# Mutating a nanobody against a Formosa TonB-dependent receptor

The target is a TonB-dependent receptor from Formosa, possibly just one domain of it. The site consists mostly of beta strands and neighboring loops.

Target sequence: MSLKLTIFYLLFSFVSIPQEIKISGKVQDQNDLPISYANIILINKQDSSKILGTITNESGYFVIENIQAGTYNLEVSFVGYSSYTSELVIDKVLYLEPVALKEASQEELKVIEVFVDEPNE

Starting nanobody: ELQLVESGGGLVQAGGSLTVSCAASGFTGDFFFIGWSRQAPGKERELVAAIFSNGYLYYADTVKGRFTISRDNAKNTLYLQMNSLKPEDTAMYYCAKAELRYSIVTEYWGQGTQVTVSG

A model of the two together, with the target as the first chain:
Amino acid sequence: MSLKLTIFYLLFSFVSIPQEIKISGKVQDQNDLPISYANIILINKQDSSKILGTITNESGYFVIENIQAGTYNLEVSFVGYSSYTSELVIDKVLYLEPVALKEASQEELKVIEVFVDEPNE
Amino acid sequence: ELQLVESGGGLVQAGGSLTVSCAASGFTGDFFFIGWSRQAPGKERELVAAIFSNGYLYYADTVKGRFTISRDNAKNTLYLQMNSLKPEDTAMYYCAKAELRYSIVTEYWGQGTQVTVSG
Repeated sequence: MSLKLTIFYLLFSFVSIPQEIKISGKVQDQNDLPISYANIILINKQDSSKILGTITNESGYFVIENIQAGTYNLEVSFVGYSSYTSELVIDKVLYLEPVALKEASQEELKVIEVFVDEPNE
Repeated sequence: ELQLVESGGGLVQAGGSLTVSCAASGFTGDFFFIGWSRQAPGKERELVAAIFSNGYLYYADTVKGRFTISRDNAKNTLYLQMNSLKPEDTAMYYCAKAELRYSIVTEYWGQGTQVTVSG
């Protein structure tokens, strides 16, 4: 009698584990103005082949869904700014504190000026 | 179908320069970033330089100021100019394309070109 009920409870509990995890946040500059279309990369530290990503919307907000629980490196970047990196332990839905990007250094700005499709070429 | 073909690797003395190139039929259309990754013996692959679809240029700290990524859209070719090469830059260099779909970043690599820095 109780054995069948016990098996049912164990199976039910086992099925309830795979909940979809998401994180959300906002990217802004040092003046609290939103940064649209910033790159967001989330890399699993135990399996670097597992990369999630998105871009911020016009209001600077982003959402990453379908995250397996684990430890990740978050990287946020945008043209003209130094990248931001943070380690995240993700075991539930997270609403991140705003990420404020700092303006790129002179060295980084020089690299940006050298890139890509010159009109005279 | 995406094809990434690297060339231009070789043996170079420390302090020297080398340009690697990638001919890629797949740089058209959607990408999250395109760039260069490298893998030294016994080490994990690392992203060295990339061009994001929004124009942001990424360089690993170990190569900033020495390496320059560029592309020629007319030839559909990606370049990595490597200056002031060090023995630590010895690795297999892979042309990489990343695509973003439903929050998943998928990376594609070519077969690689070997860069060996002696000294």

Every structure and outcome here comes from computation, with no experimental test. Each design mutates the parent, meaning the best nanobody so far. Numbering is sequential along each chain and follows no antibody scheme.

## Phe32Trp

Phe32, in CDR1, rests against target Asn39 and Ile41. The Phe32Trp variant is predicted to engage the target less strongly than the parent does. It finds no reliable binding position, perhaps because the indole is too bulky.

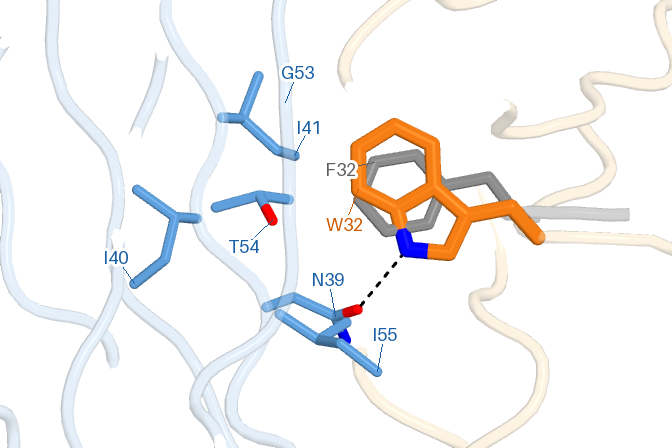
Phe32Trp near target Asn39, Ile41 and Gly53, with the old side chain gray, the new one orange and target residues blue. The close-ups each come from a single predicted structure, whose polar contacts are dashed; some don't hold up in repeat predictions, and the text doesn't count them.

## Glu107Gln

Glu107, in CDR3, lies against target Ile51. Relative to the parent, Glu107Gln is predicted to bind better, and it is carried forward.

Gln107 and framework Arg45 both hydrogen-bond to the backbone of target Ser49. Binder Leu47 gains target Ile51 and binder Tyr56 trades target Phe78 for Glu75, though binder Val105 loses its backbone bond to target Ile51. Removing a charge may ease the approach to the target loop carrying Asp47.

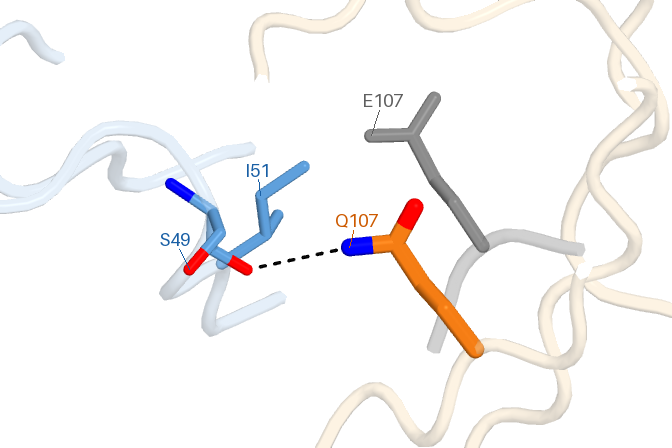
Glu107Gln beside target Ser49 and Ile51.

## Asn54Asp

Asn54, in CDR2, hydrogen-bonds to target Asn39. Asn54Asp versus the parent: far stronger in the prediction, making this the new parent.

Asp54 keeps that bond, packs against target Val79 and hydrogen-bonds to its backbone. A carboxylate offers two acceptor oxygens, which probably lets it serve both partners. Binder Phe32 also gains target Gly53 and binder Tyr56 bonds to target Ser83, while Gln107 releases target Ser49.

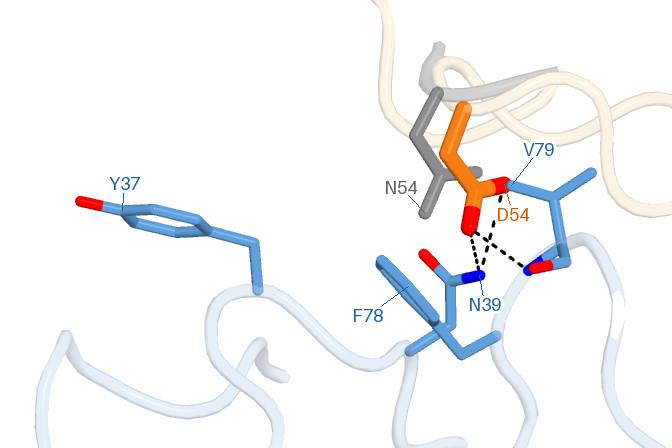
Asn54Asp with target Asn39, Phe78 and Val79.

## Ser103Arg

Ser103, in CDR3, pairs backbone to backbone with target Gly53 and touches Ile64. The modelled grip of the Ser103Arg variant loosens sharply.

Arg103 forms a salt bridge with target Glu65, but both original contacts disappear, and binder Val105 comes off target Ile51. The long side chain seems to pry CDR3 from the strand.

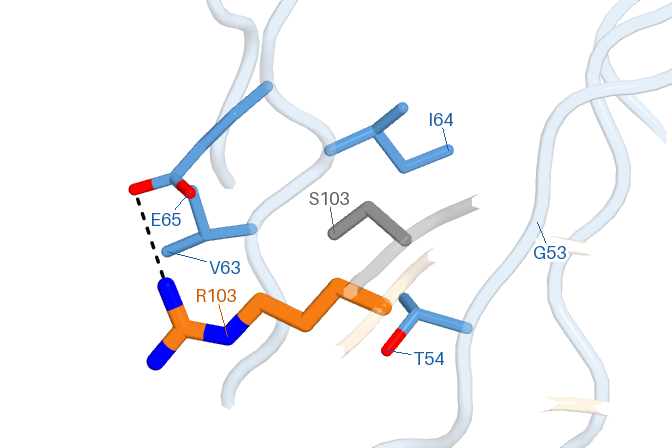
Ser103Arg near target Gly53, Ile64 and Glu65.

## Tyr56Asn

Tyr56, in CDR2, covers target Ser77, Val79 and Ser83, hydrogen-bonding to Glu75 and Ser83. The Tyr56Asn variant is expected to engage the target less strongly than the parent.

Asn56 touches target Ser77 and Phe78 and bonds to the latter's backbone, but appears too short to reach the tyrosine's polar partners.

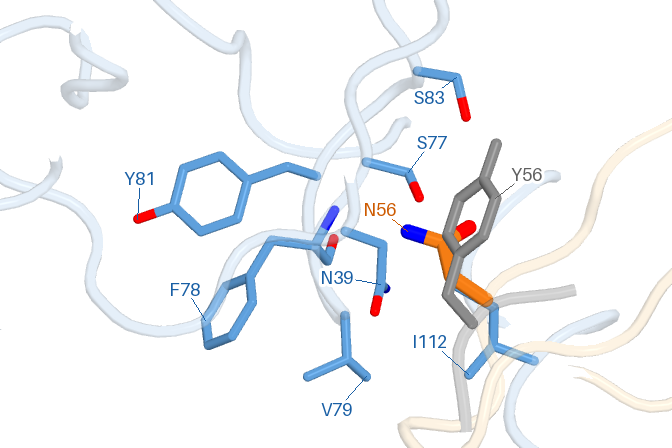
Tyr56Asn among target Ser77, Phe78, Val79 and Ser83.

## Asp54Glu

Binder Asp54 bridges target Asn39 and the Val79 backbone. Relative to the parent, Asp54Glu is predicted to bind far worse.

Glu54 keeps the bond to target Val79 and touches Phe78, but loses Asn39 as the nanobody shifts. One extra methylene apparently spoils the spacing, even with the charge conserved.

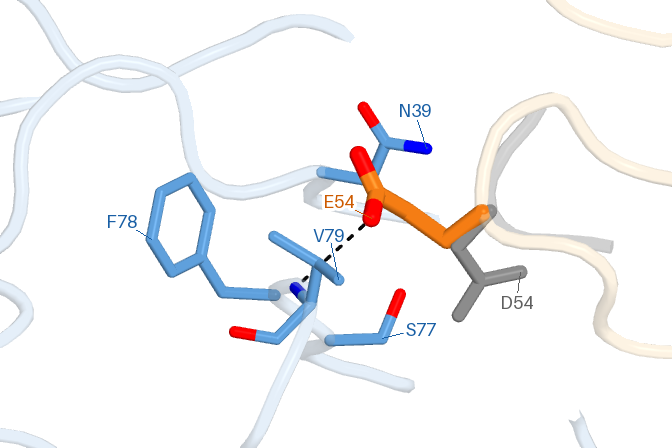
Asp54Glu near target Asn39, Phe78 and Val79, with the old binder laid onto the new pose.

## Phe32Glu

Binder Phe32 now sits on target Ile41 and Gly53. Phe32Glu versus the parent: far weaker, as computed. No dependable complex emerges, plausibly because burying a charge against isoleucine is costly.

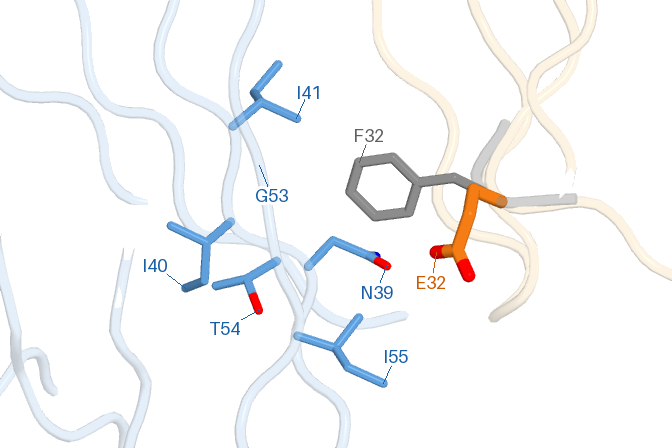
Phe32Glu laid onto the parent's pose, near target Ile41, Gly53 and Ile55.

## Phe32Ser

Here a small polar residue replaces the same ring over target Ile41 and Gly53. The predicted grip of the Phe32Ser variant loosens greatly.

Ser32 still touches target Ile41, but the nanobody sits differently, suggesting that the phenyl ring helps set its orientation.

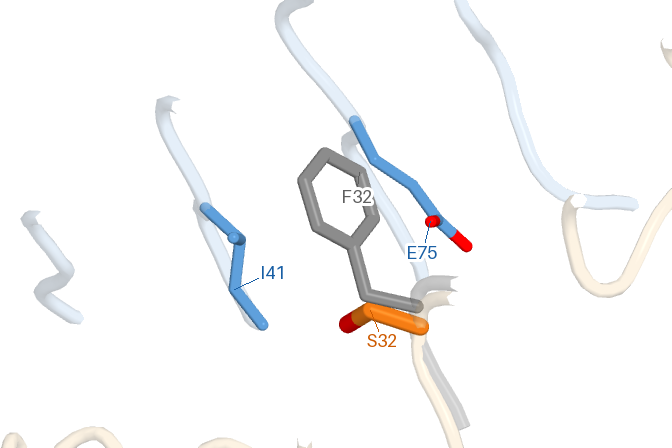
Phe32Ser near target Ile41 and Glu75, with the old binder superimposed on the new pose.

## Asp54Leu

This design puts a similarly shaped hydrocarbon where Asp54 bonds to target Asn39 and Val79. In the model, Asp54Leu engages the target far less strongly than the parent.

The nanobody shifts, and Leu54 only grazes target Tyr37, Phe78 and Val79. Its side chain cannot hydrogen-bond, which likely outweighs the contacts gained elsewhere.

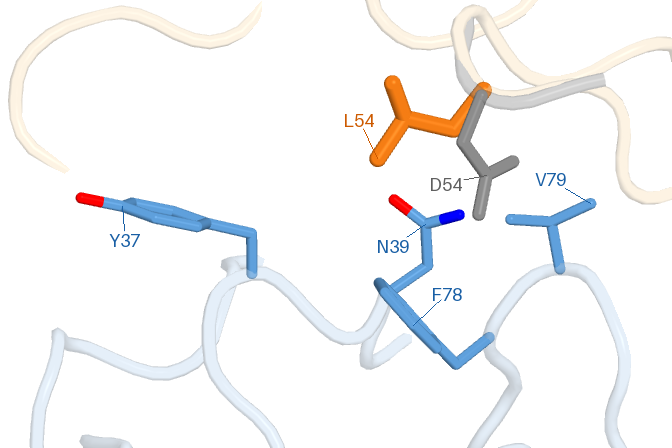
Asp54Leu beside target Tyr37, Asn39, Phe78 and Val79.

## Phe33Leu

Phe33, in CDR1, has no consistent contact with the target. Relative to the parent, Phe33Leu is expected to bind much worse.

Leu33 just brushes target Ile41. Meanwhile binder Ser103 loses its backbone bond to target Gly53, and framework Glu44 leaves target Asp47. Phe33 may support the binding loops from within.

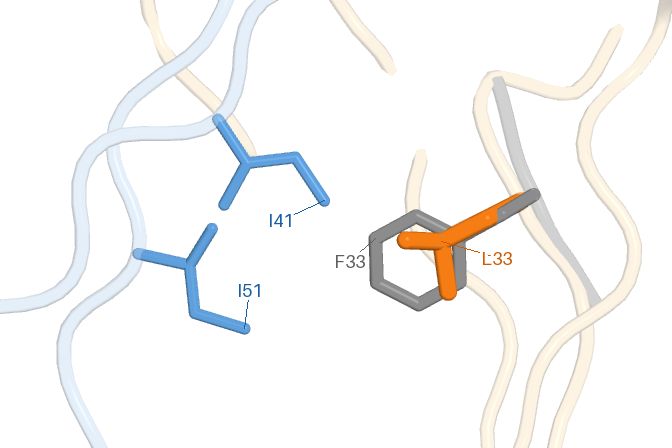
Phe33Leu with target Ile41 and Ile51.

## Tyr102Gly

Tyr102, in CDR3, also lacks a lasting target contact. Tyr102Gly versus the parent: stronger by prediction, so it joins Glu107Gln/Asn54Asp in the parent.

Gly102 hardly reaches target Gly53, but binder Val105 regains its backbone bond to target Ile51. Glycine's flexibility, or simply the lost bulk, may let CDR3 settle along the strand.

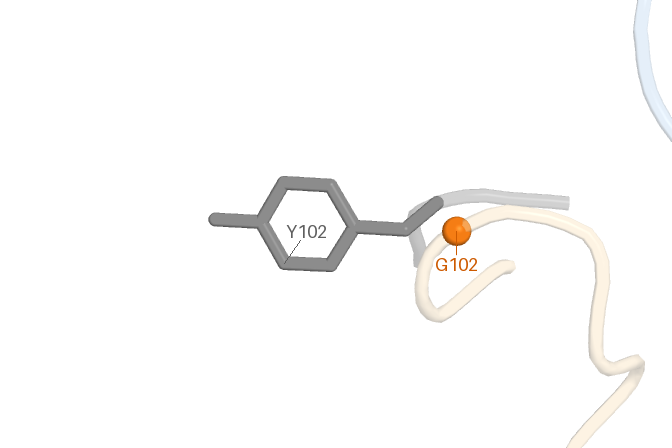
Tyr102Gly, with no target residue near enough to draw.

## Asp54Asn

This reversion restores the amide where Asp54 links target Asn39 and Val79. The computed grip of the Asp54Asn variant loosens.

Asn54 holds only target Asn39, and binder Tyr56 loses its bond to target Ser83. That mirrors the forward mutation and supports the two-acceptor explanation.

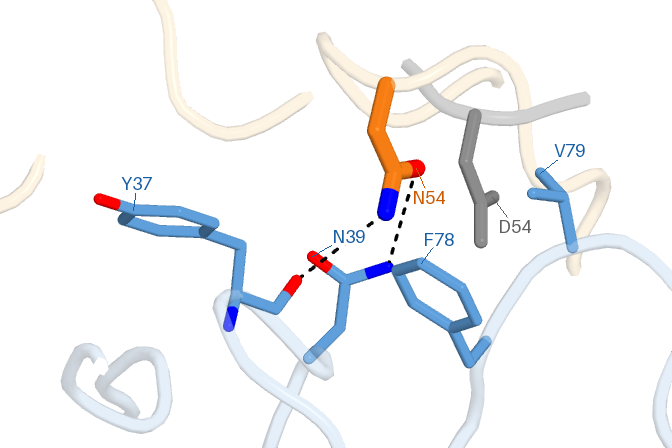
Asp54Asn near target Asn39 and Val79.

## Tyr58Lys

Tyr58, in CDR2, leans on target Ile41 and Glu75. The Tyr58Lys variant is predicted to engage the target less strongly than the parent.

Lys58 keeps both contacts and adds a salt bridge to target Glu75, while binder Leu47 loses target Ile51. The ion pair may not repay the cost of shedding water and losing the ring.

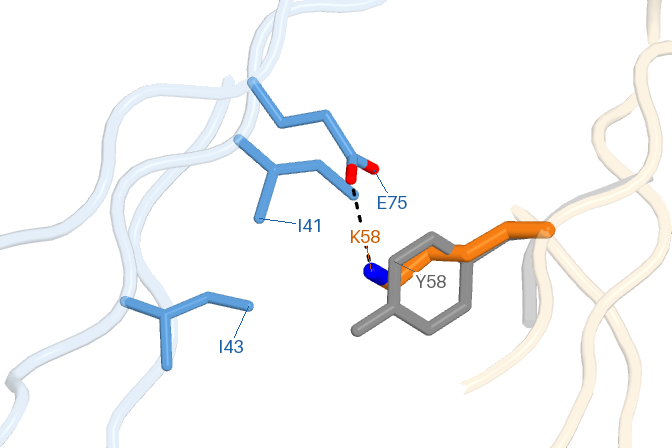
Tyr58Lys with target Ile41, Ile43 and Glu75.

## Leu57Trp

Leu57, in CDR2, touches Ile112 in a target helix. Relative to the parent, Leu57Trp binds worse in the model. Trp57 touches the same residue, so the contacts do not explain the drop.

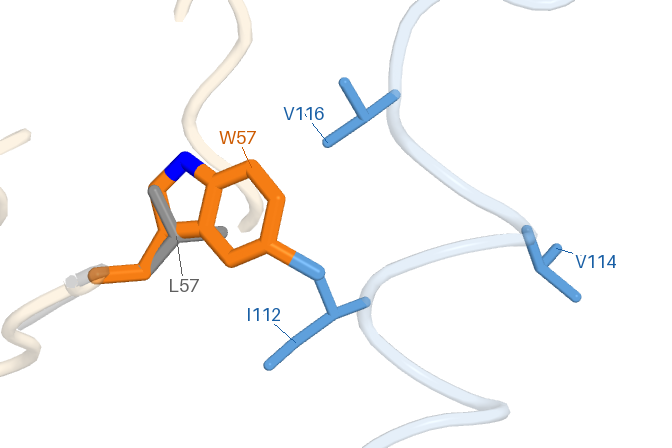
Leu57Trp near target Ile112, Val114 and Val116.

## Leu57Ser

Serine now replaces the leucine lying against target Ile112. Leu57Ser versus the parent: about equivalent in predicted binding, and the parent stays. Ser57 makes no stable contact, so the leucine's packing probably contributes little.

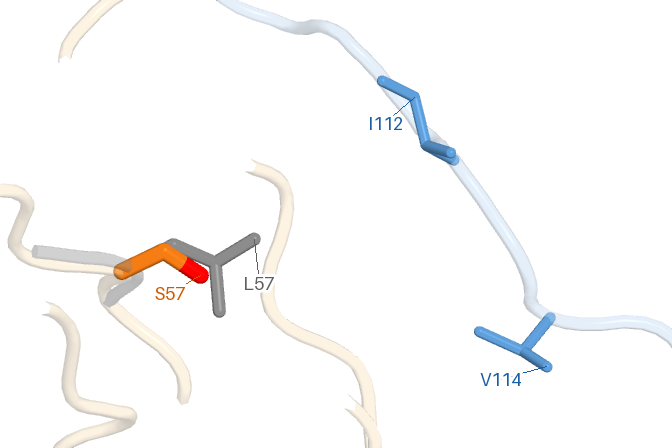
Leu57Ser beside target Ile112 and Val114.

## Tyr56Trp

In this parent, Tyr56 spans target Ser77, Phe78, Val79 and Ser83, hydrogen-bonding to the last. The modelled grip of the Tyr56Trp variant loosens drastically.

Trp56 touches target Glu75, Ser77 and Ser83. Like asparagine, it loses the packing on target Val79 and the bond to Ser83, suggesting that both ring shape and hydroxyl matter.

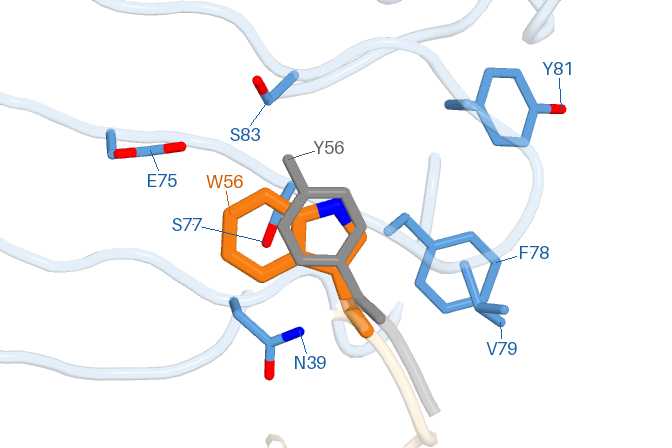
Tyr56Trp among target Glu75, Ser77, Val79 and Ser83.

## Ile104Trp

Ile104, in CDR3, only skims target Ile51 and Leu52. The Ile104Trp variant is expected to engage the target about as strongly as the parent, which is retained. Trp104 does rest on target Leu52, but that seems to add little.

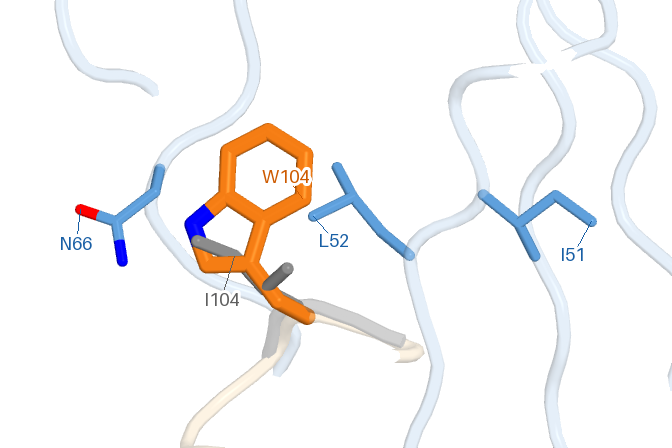
Ile104Trp near target Ile51, Leu52 and Asn66.

## Asn54Asp/Tyr102Gly/Glu107Gln

This triple mutant is the best design overall. Its interface is confidently modelled, and it is predicted to bind far better than the starting nanobody.

Final sequence: ELQLVESGGGLVQAGGSLTVSCAASGFTGDFFFIGWSRQAPGKERELVAAIFSDGYLYYADTVKGRFTISRDNAKNTLYLQMNSLKPEDTAMYYCAKAELRGSIVTQYWGQGTQVTVSG

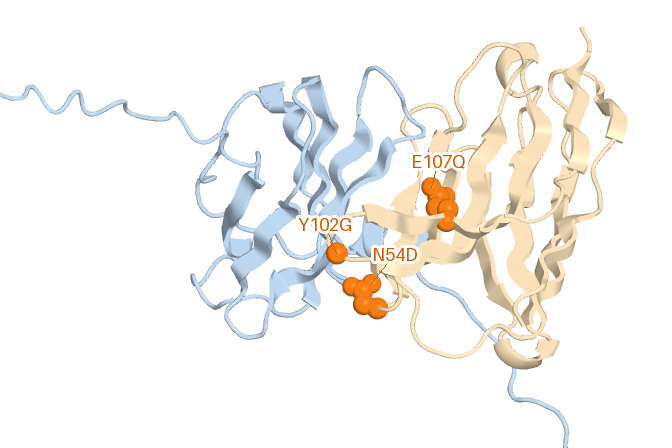
The final complex, with the target pale blue, the binder pale orange and the mutated side chains as orange spheres.

## What this target wants

The predictions favor a phenyl ring at binder position 32, over target Ile41 and Gly53 to Ile55; the larger, smaller and charged replacements all fare worse. In CDR2 they favor Asp54, a short carboxylate bridging target Asn39 and the Val79 backbone, along with Tyr56 reaching target Ser83 and Tyr58 covering target Ile41 and Glu75.

They also favor a CDR3 that pairs with the target backbone, through Ser103 to target Gly53 and Val105 to target Ile51. Binder Phe33, Gly102 and a neutral Gln107 appear to help the interface indirectly.

On this evidence, avoid trading a backbone bond or a well-seated ring for a salt bridge. Extra bulk is no shortcut either: binder position 57 tolerates serine, while tryptophan improves predicted binding nowhere it is tried.